# Walking a nanobody across the PAN1 EH domain

A leucine on one helix of the EH domain of PAN1, an actin cytoskeleton-regulatory complex protein from Kluyveromyces lactis, sits where the CDR2 and CDR3 loops of our starting nanobody meet. Around it, the site mixes nonpolar side chains with amides and charged groups.

Target sequence: DQAKFEKLFRSVVTPGSNTITGDQCRNILVKSGLQPHQLAKIWTLSDTNKAGVLLFPEFALAMYLVNSVLQGDSIPYELDSRTKAEVSSF

Starting nanobody: EVQLVESGGGLVQPGGSLRLSCAASGFTSSIQVTGWFRQAPGQEREFVALIIWRSGSTDYSDSAKGRFTISRDNAKNTVYLQMNSLKPEDTGVYFCAAARYFGLLSGPDDFDYWGQGTQVTVSS

Folding the sequences together gives this model.
């Protein structure tokens, strides 16, 4: 699964870049069929460094959250501290 | 595991219609995405259409837009591809595919489970 997300990440980001922009990410995530407010919340949670773009670990978190919601889970209000630290330390 | 079985293929004249079915069995609760690919002789498998199980959201290839409709019957664990206005270029083996995770949805490598295929032939 991580390998699939990495392939997707590389296919979308600007060549030579290690970040995905909000527009690039939105083009992917909108295809899930989740509501805009759900996608906005997922983006906010995933941008753990508040950079306005996502590094791959943050993108993988966004994809995980999308898939969790598609399975019927709720979007958490905030990430637990361990998850936030692991994702942001990359 | 998940098993996918296609049906509904056949011979049809240009301008005709066919409805393909893909029945899923086994651990079907794990499926997030079901899609259709097709393969003409000597060609690689080509994306046709997909549907996201829970949201109902769909996507289509350029060649399928406006002519093909993908749908799902939740009670039967079955996905359909309604193909209208068929052209000789639509001839090929149509494969049902399913993925456990929403992700990159345009290539065969992105799908975890595959059916055996059903032949569609559009010819005078």
């Amino acid at each position: 699964d991580q390998a699939k997300f990495e392939k997707l990440f590389r296919s979308v980001v600007t060549p030579g870049s290690n970040t995905i922009t909000g527009d690039q990410c939105r083009n992917i995530l909108v295809k899930s069929g989740l509501q805009p407010h759900q996608l906005a919340k997922i983006w906010t949670l995933s941008d753990t460094n508040k950079a306005g773009v996502l590094l791959f670990p943050e993108f993988a978190l966004a994809m995980y959250l999308v898939n969790s919601v598609l399975q019927g889970d709720s979007i958490p209000y905030e990430l637990d501290s361990r998850t936030k630290a692991e994702v942001s330390s990359f | 595991e998940v098993q996918l079985v296609e049906s509904g293929g056949g011979l049809v004249q240009p301008g005709g219609s066919l409805r393909l079915s893909c029945a899923a069995s086994g651990f079907t609760s794990s499926i997030q995405v079901t899609g259709w690919f097709r393969q003409a002789p000597g060609q690689e498998r080509e994306f046709v259409a997909l549907i996201i199980w829970r949201s109902g959201s769909t996507d289509y290839s350029d060649s399928a837009k406006g002519r093909f409709t993908i749908s799902r019957d939740n009670a039967k664990n079955t996905v359909y591809l309604q193909m209208n206005s068929l052209k000789p270029e639509d001839t090929g083996v149509y494969f049902c595919a399913a993925a456990r995770y929403f992700g990159l949805l345009s290539g065969p490598d992105d799908f975890d489970y595959w059916g055996q295929g059903t032949q569609v032939t559009v010819s005078s």

All structures here are computed, and each effect on binding is a judgment drawn from a model's assessment of the interface, not a measurement. Numbering runs sequentially along each chain rather than by an antibody scheme, and residues belong to the binder unless marked as the target's. The leucine is target L70. Each design mutates the working design, the best so far, which is initially the starting nanobody.

## Design 1: S55Q and R100Y

Together, S55Q and R100Y are predicted to diminish binding. In CDR2, S55 hydrogen-bonds to the backbone of target S32 and rests on target G33; in CDR3, R100 forms a salt bridge with target D1. The mutant cannot be placed reliably, so glutamine's extra length and the lost charge are only candidate causes.

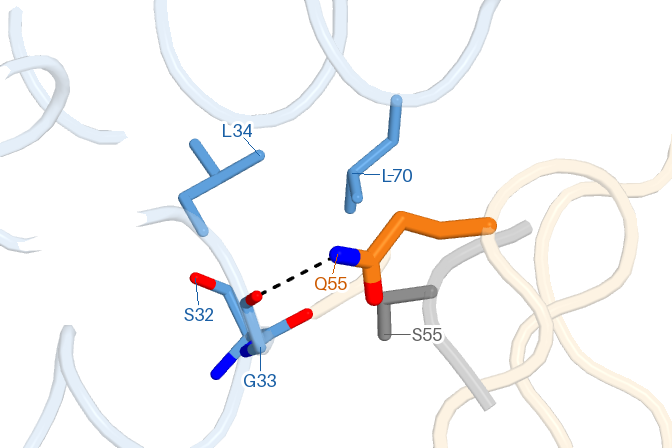
S55Q beside target S32, G33, L34 and L70, with the old side chain gray, the new one orange and target residues blue. Only one of the repeated predictions is pictured each time, with dashes for its possible hydrogen bonds; only those that persist from model to model count as bonds in the text.

## Design 2: S30N and F102Y

With S30N and F102Y, predicted affinity decreases. S30 in CDR1 only grazes target Q71. F102 in CDR3 nestles among target I28, K31, S32, M63, V66 and L70, its backbone hydrogen-bonding to target N67. A hydroxyl may be costly in these largely nonpolar surroundings, though there is no dependable mutant structure to check.

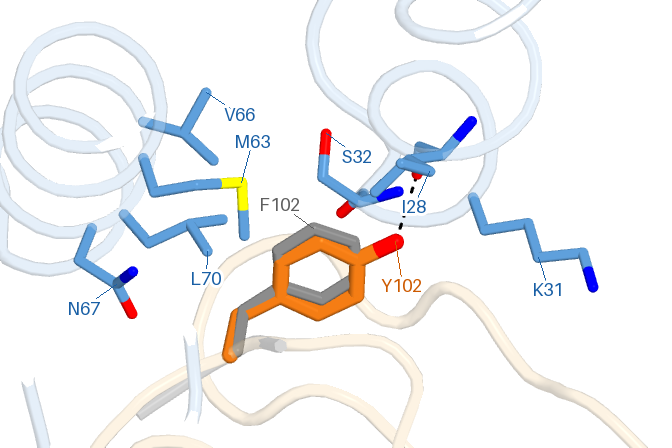
F102Y among target I28, M63, V66 and L70.

## Design 3: S30Y and F102R

Changing the same positions by S30Y and F102R also decreases predicted affinity. The new contacts are uncertain. Burying a charge where the phenyl ring sits is a plausible penalty, but the bulkier residue near target Q71 could contribute too.

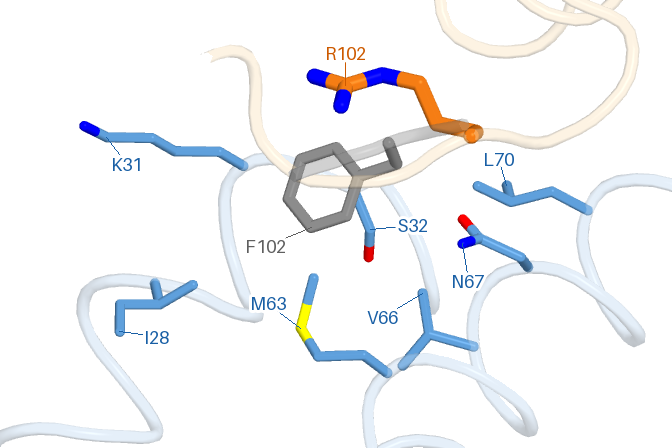
F102R among target I28, M63, V66 and L70.

## Design 4: S55T

S55T alone is predicted to boost binding, and it enters the working design. Threonine keeps serine's hydrogen bond to the target S32 backbone and its contact with target G33, while R54 loses a hydrogen bond to the target Q71 backbone. These contacts do not explain the gain; perhaps the branched side chain holds its hydroxyl steadier.

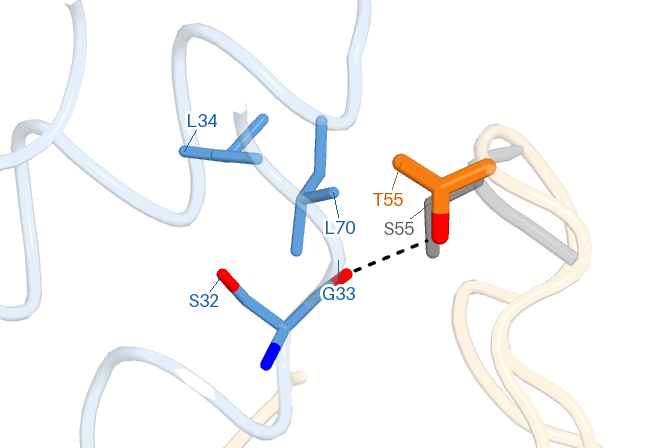
S55T beside target S32, G33, L34 and L70.

## Design 5: I52S and T55S

Predicted affinity decreases with I52S and T55S. In CDR2, I52 lies against target S32 and L70, and serine offers much less nonpolar surface, while T55S undoes the previous gain. Both may matter, although the mutant's placement is too uncertain to read.

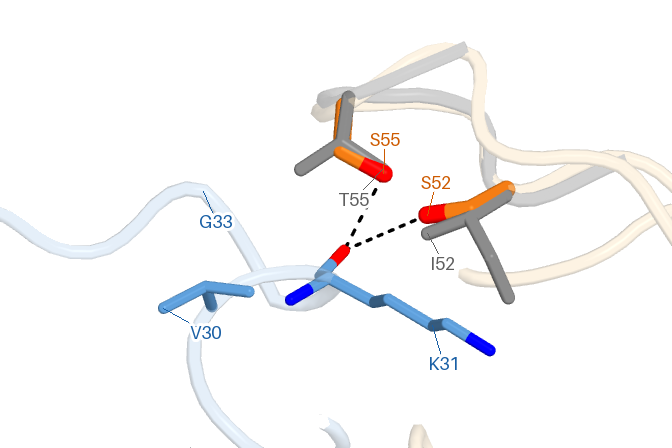
T55S and I52S near target V30, K31 and G33, with the old binder laid onto the new pose.

## Design 6: Q32H and G103L

The pair Q32H and G103L is predicted to diminish binding. Q32 in CDR1 leans on target L70 and Q71; histidine keeps only the latter, adding a hydrogen bond to it. G103 in CDR3 skims target L8 and M63, whereas leucine presses on target K4 and F5. Other contacts form, but I52 leaves target L70 and D110 loses its salt bridge to target K7, suggesting an unfavorable rearrangement.

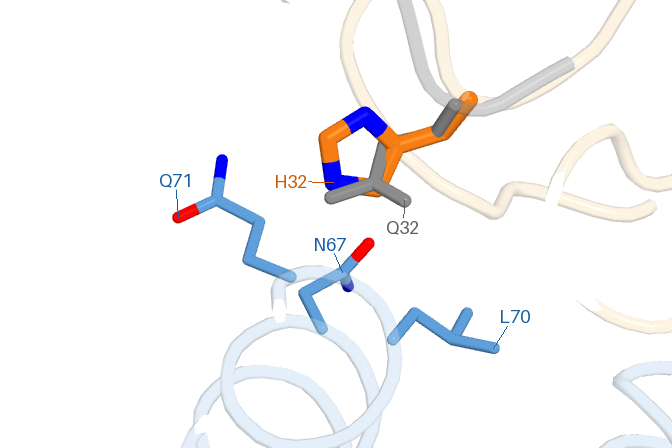
Q32H with target N67, L70 and Q71.

## Design 7: D59Y and R100L

D59Y with R100L decreases predicted affinity. Position 59 in CDR2 just brushes target K31 either way. R100 has no stable partner in this working design, and leucine scarcely reaches target Q71. The cost may be indirect: Q32 and I52 both lose target L70, and D112 approaches the like-charged target D1.

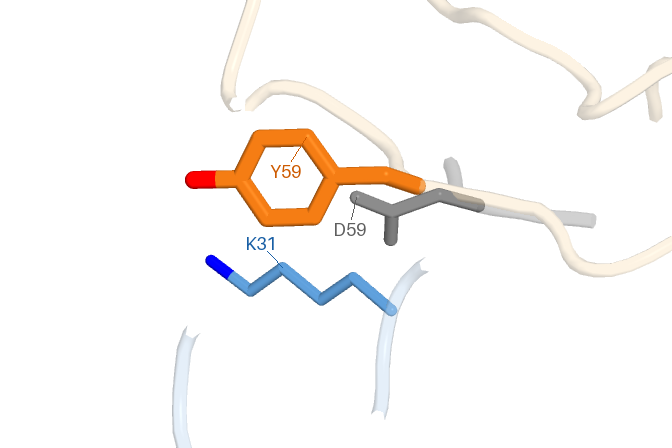
D59Y beside target K31.

## Design 8: F102Y and D112Y

Combining F102Y with D112Y is predicted to diminish binding sharply. No trustworthy pose emerges, but the mutations alter the ring lodged against target V66 and L70 and remove the CDR3 carboxylate that pairs with target K4. The drop exceeds that of design 2, hinting that this salt bridge matters, although those designs also differ elsewhere.

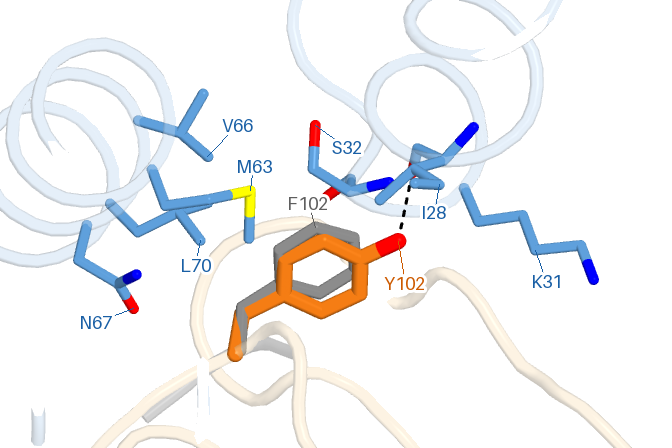
F102Y surrounded by target I28, K31, S32, M63, V66, N67 and L70.

## Design 9: Q32N and I52V

With Q32N and I52V, predicted affinity increases, and both join S55T in the working design. N32 still lies against target L70 and Q71 and adds hydrogen bonds to target N67 and Q71. V52 retains contact with target S32 and L70. Elsewhere, L105 reaches target K7 and the D109 backbone bonds to target K4. Shorter side chains of similar chemistry may seat the loops better, but neither mutation is tested alone.

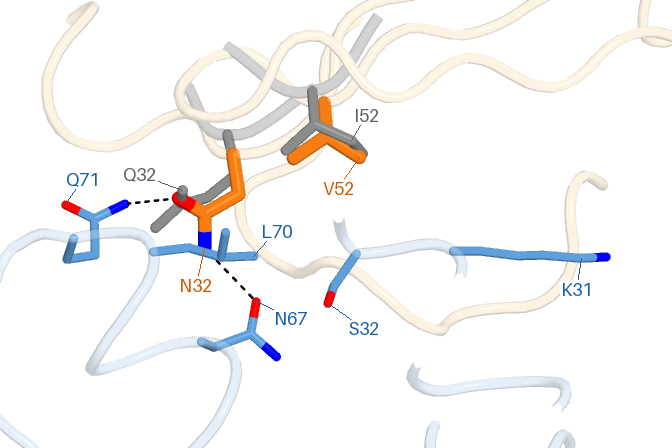
Q32N and I52V with target K31, S32, N67, L70 and Q71.

## Design 10: I31L and Y101L

I31L and Y101L together are predicted to boost binding, so both are carried forward. Position 31 in CDR1 remains at the fringe of target Q71. In CDR3, L101 gives up tyrosine's hydrogen bond to target D1 but still meets target D1, F5 and N67. N32 gains a bond to the target N67 backbone, which may help offset F102 losing target M63 and D109 losing its bond to target K4.

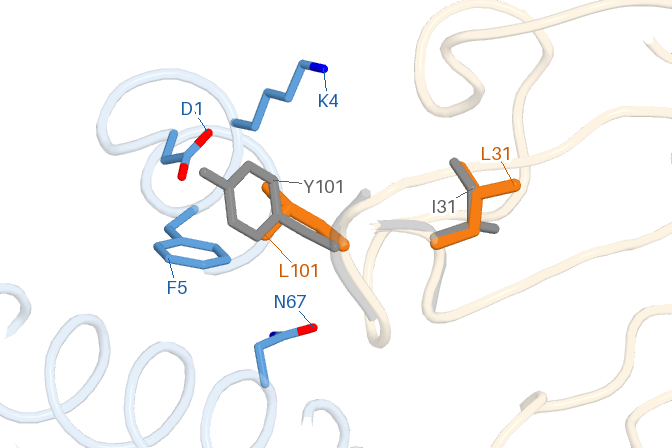
Y101L and I31L, shown with target D1, K4, F5 and N67.

## Design 11: L104P

L104P decreases predicted affinity. This CDR3 leucine covers target K4 and F5, while proline sits against target L8 and I28. D110 gains a salt bridge to target K7, but the working design's bridges from D59 to target K31 and from R100 to target D1 disappear. Proline's constrained backbone may reshape the loop unfavorably.

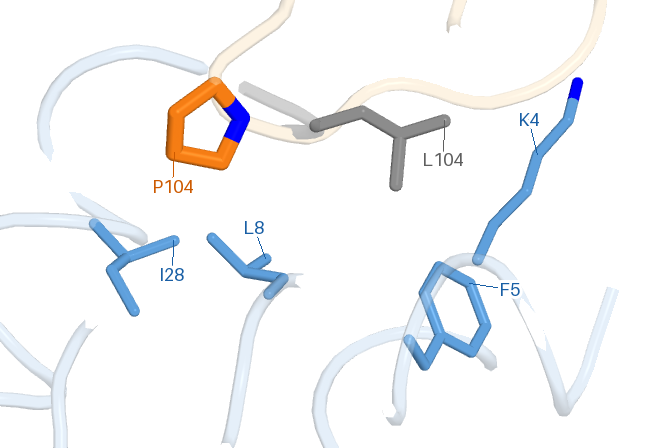
L104P with target K4, F5, L8 and I28.

## Design 12: G103F and D112E

Predicted affinity decreases steeply with G103F and D112E. Where glycine makes only glancing contact, phenylalanine pushes against target K4, F5 and L8. E112 keeps the charge but loses the salt bridge to target K4, and L101 slips off target F5. Crowding at 103, excess length at 112, or both could be responsible.

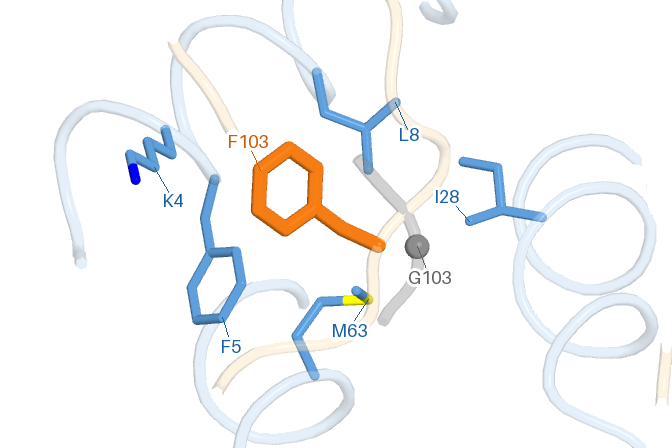
G103F among target K4, F5, L8, I28 and M63.

## Design 13: R54L

R54L leaves predicted affinity essentially unchanged, and the working design keeps arginine. R54 in CDR2 lies along target L70 and G72; leucine retains only the former, and N32 loses its own contact with target L70. Nonpolar contact seems to matter more here than charge.

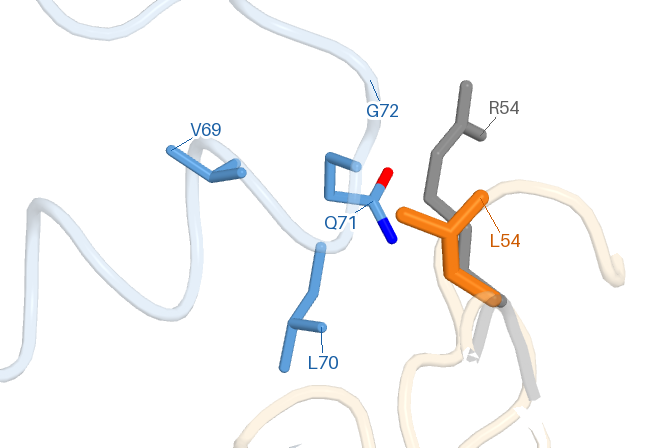
R54L beside target V69, L70, Q71 and G72.

## Design 14: F111Y

The single mutation F111Y is predicted to diminish binding. Neither ring at this CDR3 position holds a steady target contact, so the effect is presumably indirect. T55 and L101 gain contacts, but N32 loses its bond to the target N67 backbone, V52 leaves target S32, and D59 loses its bridge to target K31.

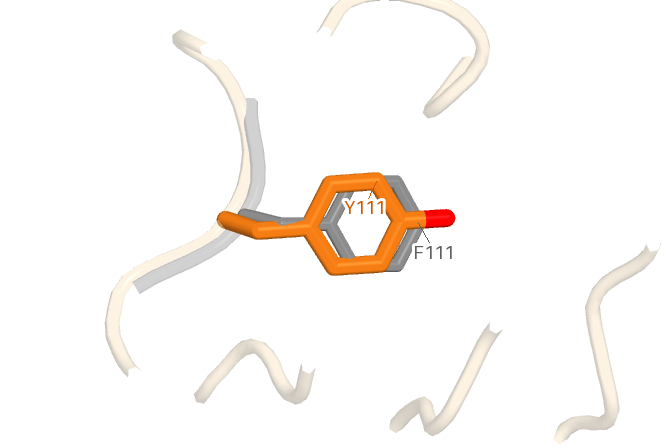
F111Y, with no target residue close enough to draw.

## Design 15: S30Q and L101T

With S30Q and L101T, predicted affinity decreases. Position 30 bonds to target Q71 through its backbone before and after. T101 adds a hydrogen bond to target D1 and stays against target D1 and F5, but lacks leucine's contact with target N67. R100 also loses its bridge to target D1, and the new bond may not repay these losses.

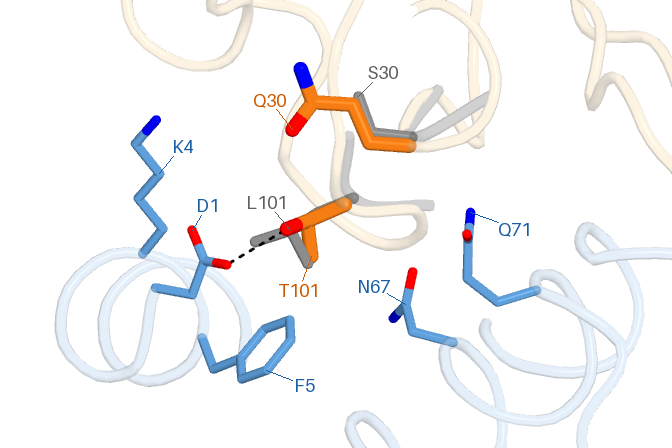
L101T and S30Q with target D1, K4, F5, N67 and Q71.

## The final design: I31L, Q32N, I52V, S55T and Y101L

Design 10 is the best overall. Its predicted affinity is far above the starting nanobody's, and its interface is modelled with moderate confidence.

Final sequence: EVQLVESGGGLVQPGGSLRLSCAASGFTSSLNVTGWFRQAPGQEREFVALIVWRTGSTDYSDSAKGRFTISRDNAKNTVYLQMNSLKPEDTGVYFCAAARLFGLLSGPDDFDYWGQGTQVTVSS

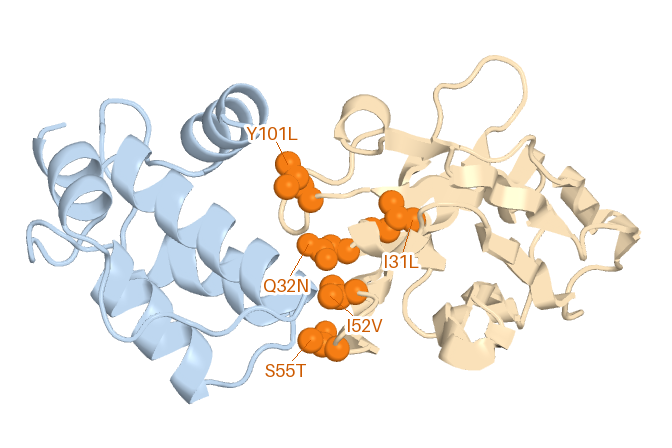
The whole final complex, with the target pale blue, the binder pale orange and side chains that differ from the start as orange spheres.

## What this target wants

The predictions favor nonpolar contact around target L70, supplied by F102 and V52, with either arginine or leucine at 54. Beside it, they favor compact polar side chains: N32 for target N67 and Q71, and T55 for the target S32 backbone. Leucines at 101, 104 and 105 cover the target's first helix, while D59, R100 and D112 pair with target K31, D1 and K4, respectively.

They disfavor proline at 104 and tyrosine at 111. On the less direct evidence of paired mutations, they also argue against tyrosine or arginine at 102, bulk at 103, serine at 52, threonine at 101 and replacing D112. An added hydrogen bond is no guarantee of better predicted binding, so judge each mutation by what it does to the whole interface.